The starting design was a 67-residue minibinder with two helices, modelled against a PapB/FocB family fimbrial expression transcriptional regulator from Pseudomonas, of which the sequence used may be a single domain.

Target sequence: MSDSKRDLTPGRVDPEQLRRLIGFTGITGEKVIEALHSYFVLGEKQADICRKYGLKKSFVSRKIADINSLSIDIREIAPYYCDHESGS

Starting binder sequence: SKISEEKLEKIIKRIQKRAINNFLDEIIEENGGGSSSEEIEEALEKLKKELKKNIENLKDLVKSFFS

In silico complex, binder last:
Amino acid sequence: MSDSKRDLTPGRVDPEQLRRLIGFTGITGEKVIEALHSYFVLGEKQADICRKYGLKKSFVSRKIADINSLSIDIREIAPYYCDHESGS
Amino acid sequence: SKISEEKLEKIIKRIQKRAINNFLDEIIEENGGGSSSEEIEEALEKLKKELKKNIENLKDLVKSFFS
């Protein structure tokens, strides 16, 4: 796995971490939040999620990408908040 | 000890912009693109206030990712 992209693995994301990520994305629609849970936590396929919730595939794909991009952003800012000097 | 405060601000603004775009997407999805500019402005102000609150708690979010 390349470590230059910290993508979230579908089906393997902790539900509490996903809820926190969503809080920084401005996503508030219950239907969209359930769709993201189905994808990241339960590992369901996008096509099935779109059918289940009546959402457009492009809309769901963009929300998934936003969550992944946020995860990458969090990793990039971690040194400012987890200021754990490793040198000594 | 590698990334400047300038880069931190840029990343924070990117997070906020993404949140604003998502909020607009939900308005469009809910209303079919028919919301008035006044309704959109009011909703954006509420979103910005919530984002400031969430960023104040960002330290805990970062720790939960690496704990």

The binder's first helix ran from the target's Tyr80 and Ile77, past Asp73, to the loop around Ile27, forming salt bridges along the way. The second helix laid hydrophobic side chains against the target's Leu21, Phe24, Ile74 and Ile77. All structures and binding effects here were computational predictions, with no experimental measurements behind them. Each mutant was made by replacing binder residues in the running best, initially the starting design.

With leucine 47 to phenylalanine and leucine 58 to isoleucine in place, the binder was predicted to outperform the starting design. Both sites lay on the second helix. Leu47 had only grazed the target's Gly26, whereas the longer phenyl side chain rested on it. Ile58 kept leucine's contacts with the target's Phe24, Ile77 and Tyr81 and added Ile74. Fuller nonpolar packing probably helped, and both replacements were carried forward.

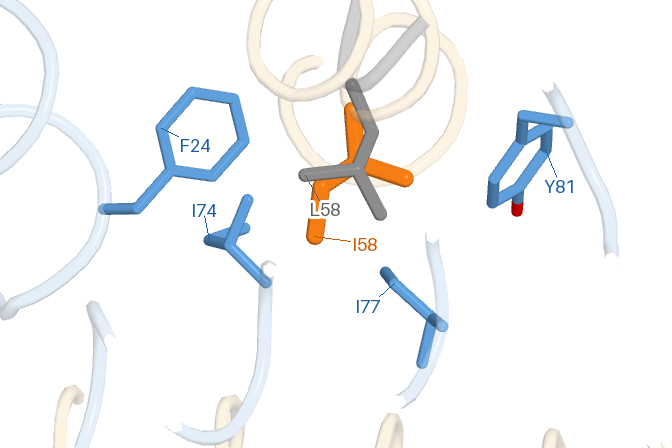
Leucine 58 to isoleucine beside the target's Phe24, Ile74, Ile77 and Tyr81, with the old side chain gray, the new one orange and target residues blue. Throughout, dashed lines are the polar contacts of just the one model drawn; the description keeps to bonds found in a majority of the models.

As for glutamate 26 to tyrosine and phenylalanine 65 to tyrosine, predicted binding improved. On the first helix, Tyr26 gave up glutamate's hydrogen bonds to the target's Thr28 and Gly29 but still leaned on Thr28. Near the end of the second helix, Tyr65 stayed against the target's Gln17 and Leu21, reached Ile74 and Arg75, and hydrogen-bonded to Ser71. A ring with a polar tip plausibly suited that mixed surface. This mutant became the running best.

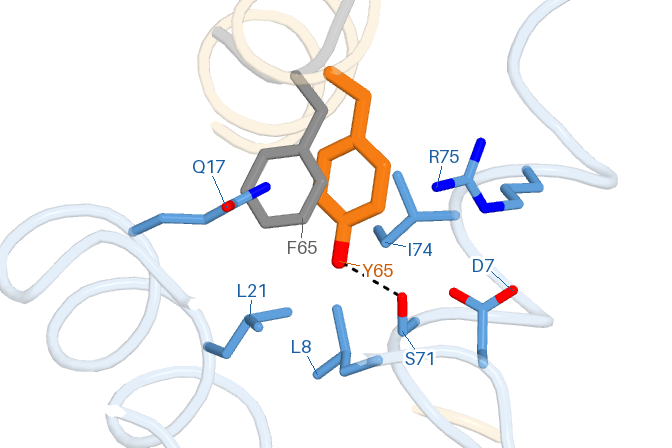
Phenylalanine 65 to tyrosine near the target's Gln17, Leu21, Ser71, Ile74 and Arg75.

Lysine 7 to isoleucine with phenylalanine 66 to tyrosine, set against the running best, came out as a predicted tie. Neither residue at position 7 held a lasting contact with the target. In the binder's tail, Tyr66 lay against the target's Ala78 and Cys82 as phenylalanine had, with no hydrogen bond across the interface. Neither replacement was kept.

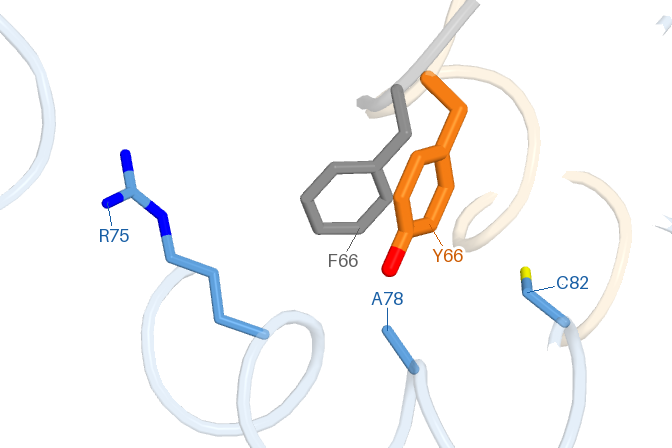
Phenylalanine 66 to tyrosine near the target's Arg75, Ala78 and Cys82.

Asparagine 22 to isoleucine and leucine 61 to phenylalanine, compared with the running best, produced much tighter predicted binding. In the first helix, Asn22 had hydrogen-bonded to the target's Thr25, Lys63 and Asp66. Ile22 instead packed against Thr25 and Asp66, bonding to Lys63 through its backbone. Phe61 retained leucine's contacts with the target's Arg20, Leu21, Phe24 and Ile74 and extended to Gln17. The ring may have filled this largely nonpolar patch better, although the credit could not be divided. Both replacements were adopted.

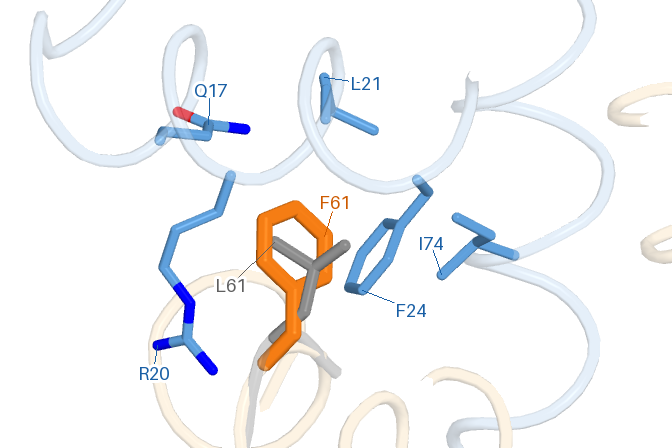
Leucine 61 to phenylalanine among the target's Gln17, Arg20, Leu21, Phe24 and Ile74.

With arginine 18 to glutamine and tyrosine 26 to isoleucine, the binder underperformed the running best in the prediction. Gln18 exchanged a salt bridge with the target's Asp73 for hydrogen bonds to Asp73 and Ser69. Tyr26 had by now settled against the target's Ile27, bonded to the Gly29 backbone. Isoleucine lost that bond while gaining contact with Phe59 and Lys63. Either lost interaction could have mattered.

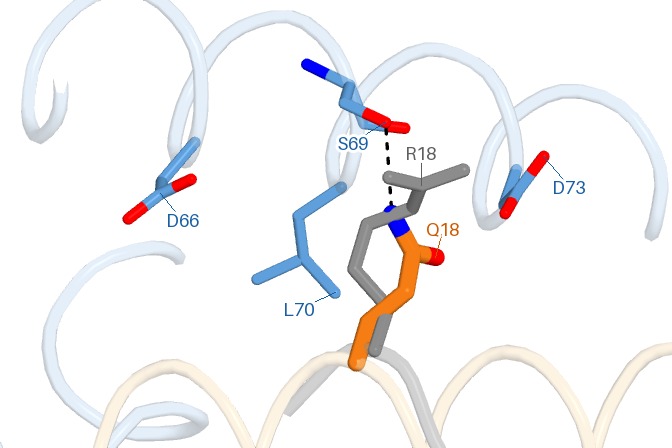
Arginine 18 to glutamine near the target's Ser69, Leu70 and Asp73.

On replacing phenylalanine 23 and phenylalanine 61 with leucine, predicted binding suffered badly. On the first helix, Leu23 kept contact with the target's Gly26 but lost Thr25, while Leu61 no longer reached the target's Gln17. Leucine is also hydrophobic, so the size and flat shape of one or both rings probably counted.

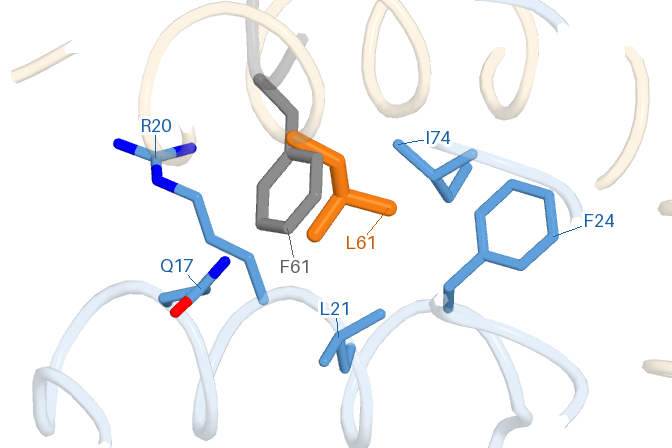
Phenylalanine 61 to leucine among the target's Gln17, Arg20, Leu21, Phe24 and Ile74.

Weighing leucine 8 to isoleucine and isoleucine 11 to tyrosine against the running best gave a computed draw. Early in the first helix, Ile8 held the target's Tyr80 and Tyr81 but lost Ile77. Tyr11 met the target's Glu76, Ile77 and Tyr80 just as isoleucine had, so its extra bulk found no new partner. The running best stood.

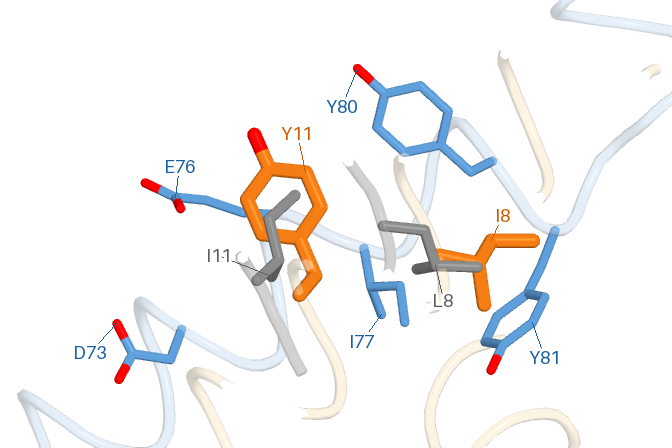
Leucine 8 to isoleucine and isoleucine 11 to tyrosine beside the target's Glu76, Ile77, Tyr80 and Tyr81.

Tyrosine 26 to isoleucine and phenylalanine 47 to tryptophan produced far looser predicted binding than the running best. Ile26 again lost the bond to the target's Gly29, and the binder's Phe23 slipped off the target's Thr25. Trp47 covered the target's Phe24, Thr25 and Gly26, as phenylalanine did by this stage, so the contacts did not show whether its size added a penalty.

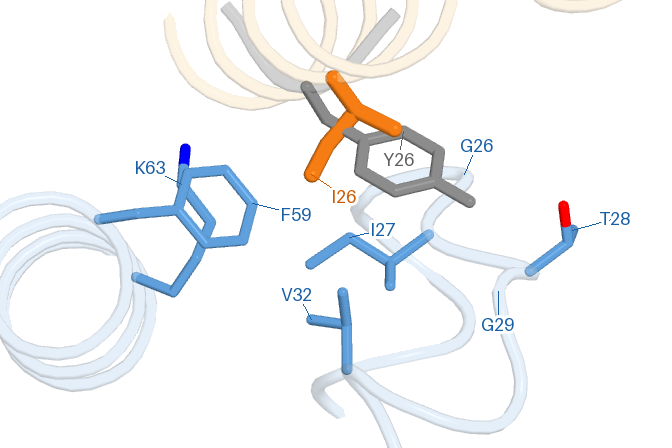
Tyrosine 26 to isoleucine near the target's Ile27, Gly29, Phe59 and Lys63.

With tyrosine 26 to valine and phenylalanine 66 to serine in place, the binder was predicted to fall far short of the running best. Valine, like isoleucine, touched the target's Ile27, Phe59 and Lys63 but had no side-chain group able to bond to Gly29. Phe66 now lay against the target's Ile74 and Arg75, whereas the small serine only brushed the surface. Both sites had lost an aromatic ring, and either could have been costly.

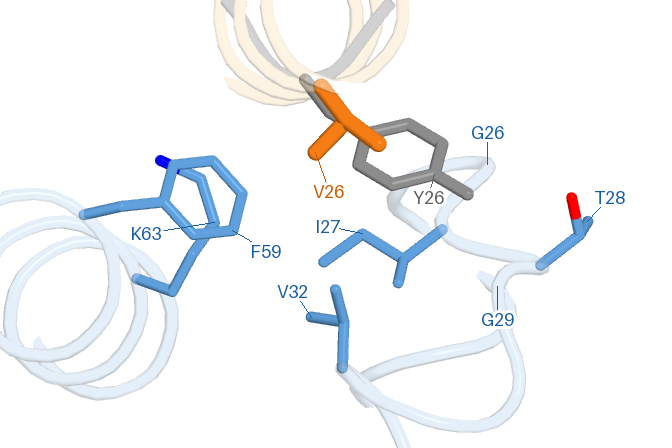
Tyrosine 26 to valine near the target's Ile27, Gly29, Phe59 and Lys63.

In the case of isoleucine 58 to leucine and tyrosine 65 to leucine, predicted binding weakened. Leu58 stayed on the target's Phe24, trading Ile74 for Ile77 and Tyr81. Tyr65 had shifted to lie against the target's Asp14 and Gln17, hydrogen-bonding to the Gln17 backbone. Leucine kept only the packing against Gln17, and probably suited this polar edge less well.

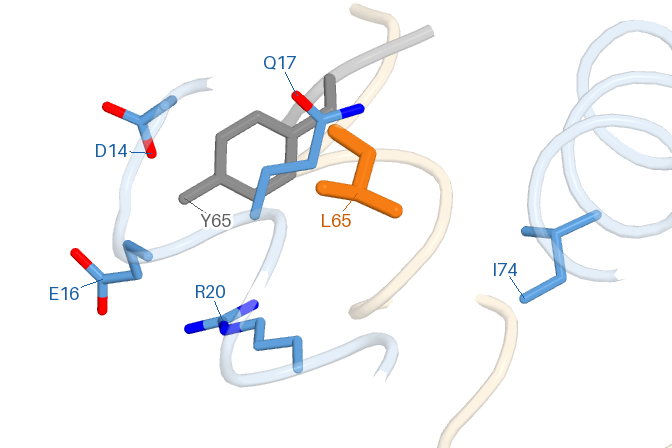
Tyrosine 65 to leucine near the target's Asp14, Glu16 and Gln17.

Glutamate 29 to proline with isoleucine 58 to leucine, matched against the running best, was a predicted tie and was set aside. Pro29 gave up salt bridges to the target's Lys56 and Arg62 and contact with Phe59, though the binder's Glu30 picked up Lys56. Leu58 packed against the target's Phe24, Ile74, Ile77 and Tyr81. Its apparent tolerance here pointed to position 65 as the previous mutant's weakness.

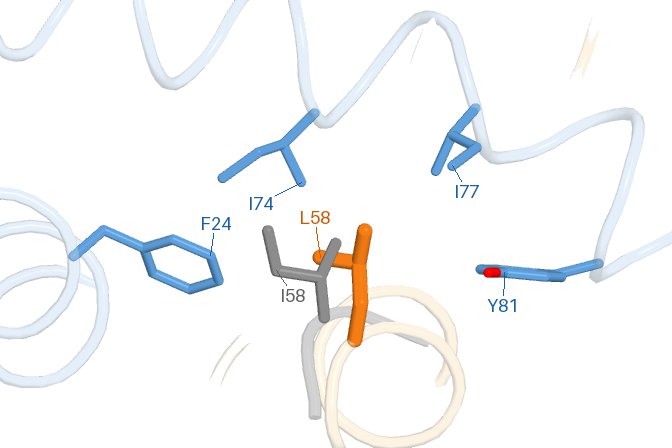
Isoleucine 58 to leucine beside the target's Phe24, Ile74, Ile77 and Tyr81.

Leucine 8 to phenylalanine and isoleucine 11 to valine produced predicted binding about equivalent to that of the running best. Phe8 met the target's Ile77, Tyr80 and Tyr81 as leucine had, while the shorter Val11 kept Glu76 and Ile77 but lost Tyr80. This region seemed to accept hydrophobic side chains of several sizes. Neither replacement was retained.

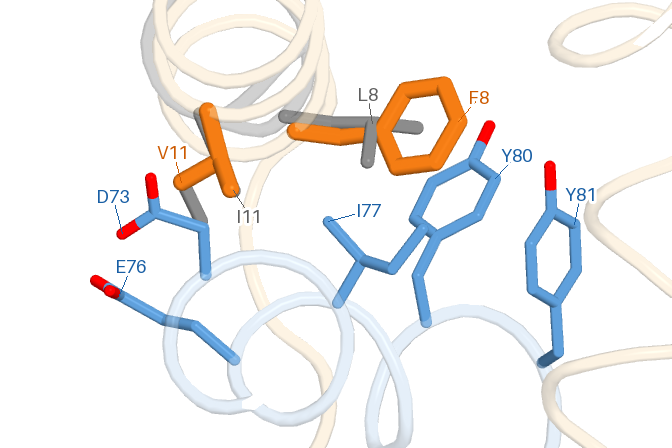
Leucine 8 to phenylalanine and isoleucine 11 to valine beside the target's Glu76, Ile77, Tyr80 and Tyr81.

With asparagine 57 to alanine and phenylalanine 61 to tryptophan, the binder was computed to trail the running best. Ala57 lost only a glancing contact with the target's Arg20. Trp61 remained among the target's Arg20, Leu21, Phe24 and Ile74 but missed Gln17, as leucine had. The site appeared to prefer phenylalanine's shape to either a smaller or a larger side chain.

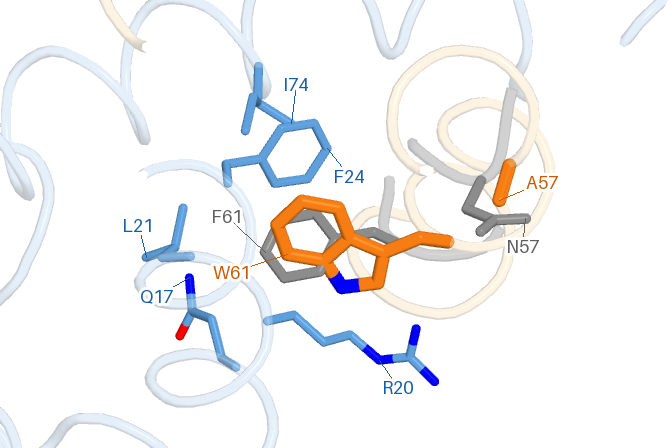
Phenylalanine 61 to tryptophan and asparagine 57 to alanine near the target's Gln17, Arg20, Leu21 and Phe24.

As for isoleucine 15 to aspartate and phenylalanine 66 to serine, predicted binding deteriorated sharply. The mutant could not be placed reliably on the target, so its contacts were unknown. Ile15 had packed against the target's Asp73 and Ile74, where a carboxylate would probably face both a like charge and a nonpolar neighbour. Serine also removed the ring at position 66.

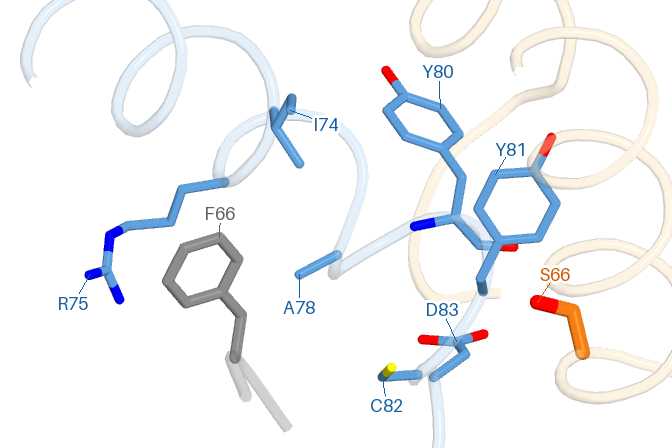
Phenylalanine 66 to serine, laid onto the running best's pose, near the target's Ile74, Arg75 and Ala78.

Between the running best and a mutant carrying isoleucine 11 to threonine and tyrosine 26 to glutamate, the predicted advantage went heavily to the running best. The more polar Thr11 kept the target's Ile77 and gained Asp73 but lost Glu76 and Tyr80. Glu26 preserved the bond to the target's Gly29 and added a salt bridge to Lys63, yet the binder's Phe23 again left the target's Thr25. Tyrosine's ring may therefore have mattered beyond its hydrogen bond, unless threonine caused the loss.

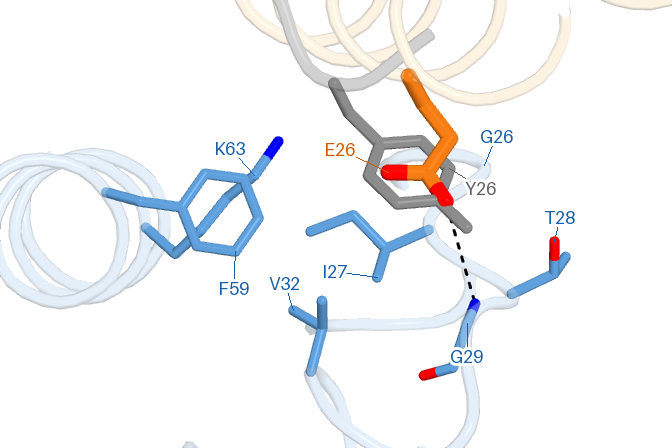
Tyrosine 26 to glutamate near the target's Ile27, Gly29 and Lys63.

Arginine 14 to histidine and arginine 18 to glutamine, compared with the running best, produced similar predicted binding and were not kept. Salt bridges to the target's Glu76 and Asp73 gave way to hydrogen bonds from His14 to Asp73 and Gln18 to Ser69, while the binder's Lys7 took over Glu76. Neither arginine seemed essential, which implicated Ile26 in the earlier mutant containing Gln18.

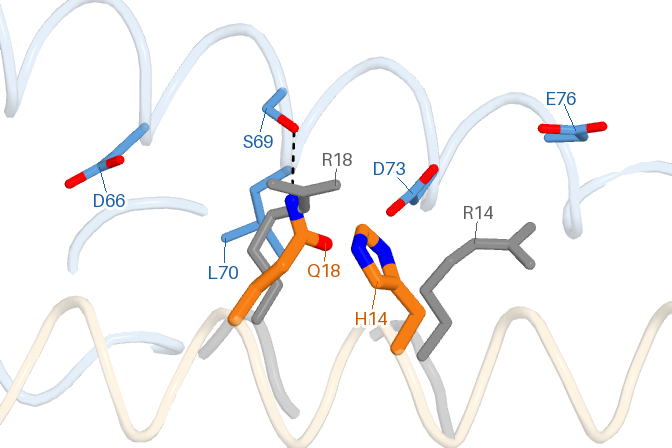
Arginine 14 to histidine and arginine 18 to glutamine near the target's Ser69, Asp73 and Glu76.

With leucine 8 to isoleucine and phenylalanine 66 to tyrosine in place, the binder was predicted to outperform the running best. Ile8 preserved the contacts with the target's Ile77, Tyr80 and Tyr81. Tyr66 kept the target's Ile74 and Arg75 and added hydrogen bonds to Gln17 and Ser71. Each replacement had appeared earlier in a tie, but Tyr66 had then lain against Ala78 and Cys82. Its hydroxyl probably helped once polar partners were within reach. Both replacements were kept.

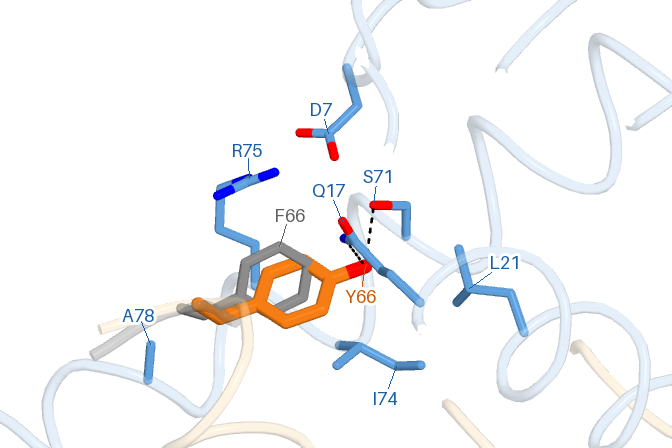
Phenylalanine 66 to tyrosine near the target's Gln17, Ser71, Ile74 and Arg75.

This last mutant was the best overall, with a confidently modelled interface and predicted binding far better than the starting design's. It differed from the start by Ile8, Ile22, Tyr26, Phe47, Ile58, Phe61, Tyr65 and Tyr66.

Final binder sequence: SKISEEKIEKIIKRIQKRAINIFLDYIIEENGGGSSSEEIEEALEKFKKELKKNIENIKDFVKSYYS

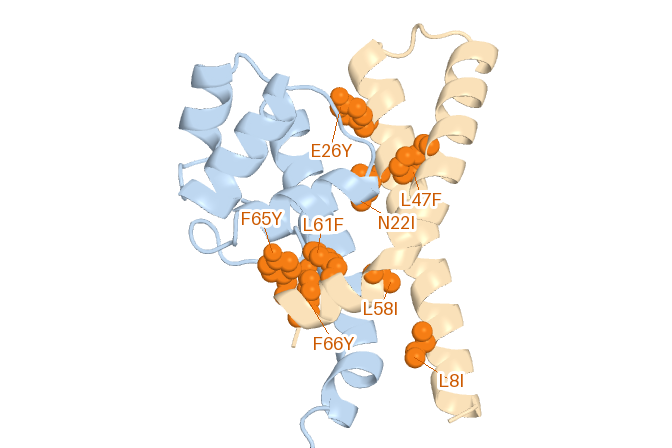
The whole final complex, with the target pale blue, the binder pale orange and side chains that differ from the start as orange spheres.

The predictions favored a hydrophobic centre with tyrosines at its margins, though paired replacements left individual contributions uncertain. In the binder, Phe61 suited the target's Leu21, Phe24 and Ile74, Ile15 provided nonpolar packing against Ile74, and Ile22, Phe23 and Phe47 covered the target's Thr25 and Gly26. The binder's Tyr26 suited the target's Ile27 to Gly29 loop, while Tyr65 and Tyr66 matched the polar rim around the target's Gln17 and Ser71. Binder positions 8, 11 and 58 accepted various hydrophobic side chains, and the salt bridges from 14, 18 and 29 appeared replaceable. The predictions disfavored mutants with aspartate at 15, threonine at 11, serine at 66, leucine at 23, 61 or 65, tryptophan at 47 or 61, or a branched aliphatic or acidic residue at 26.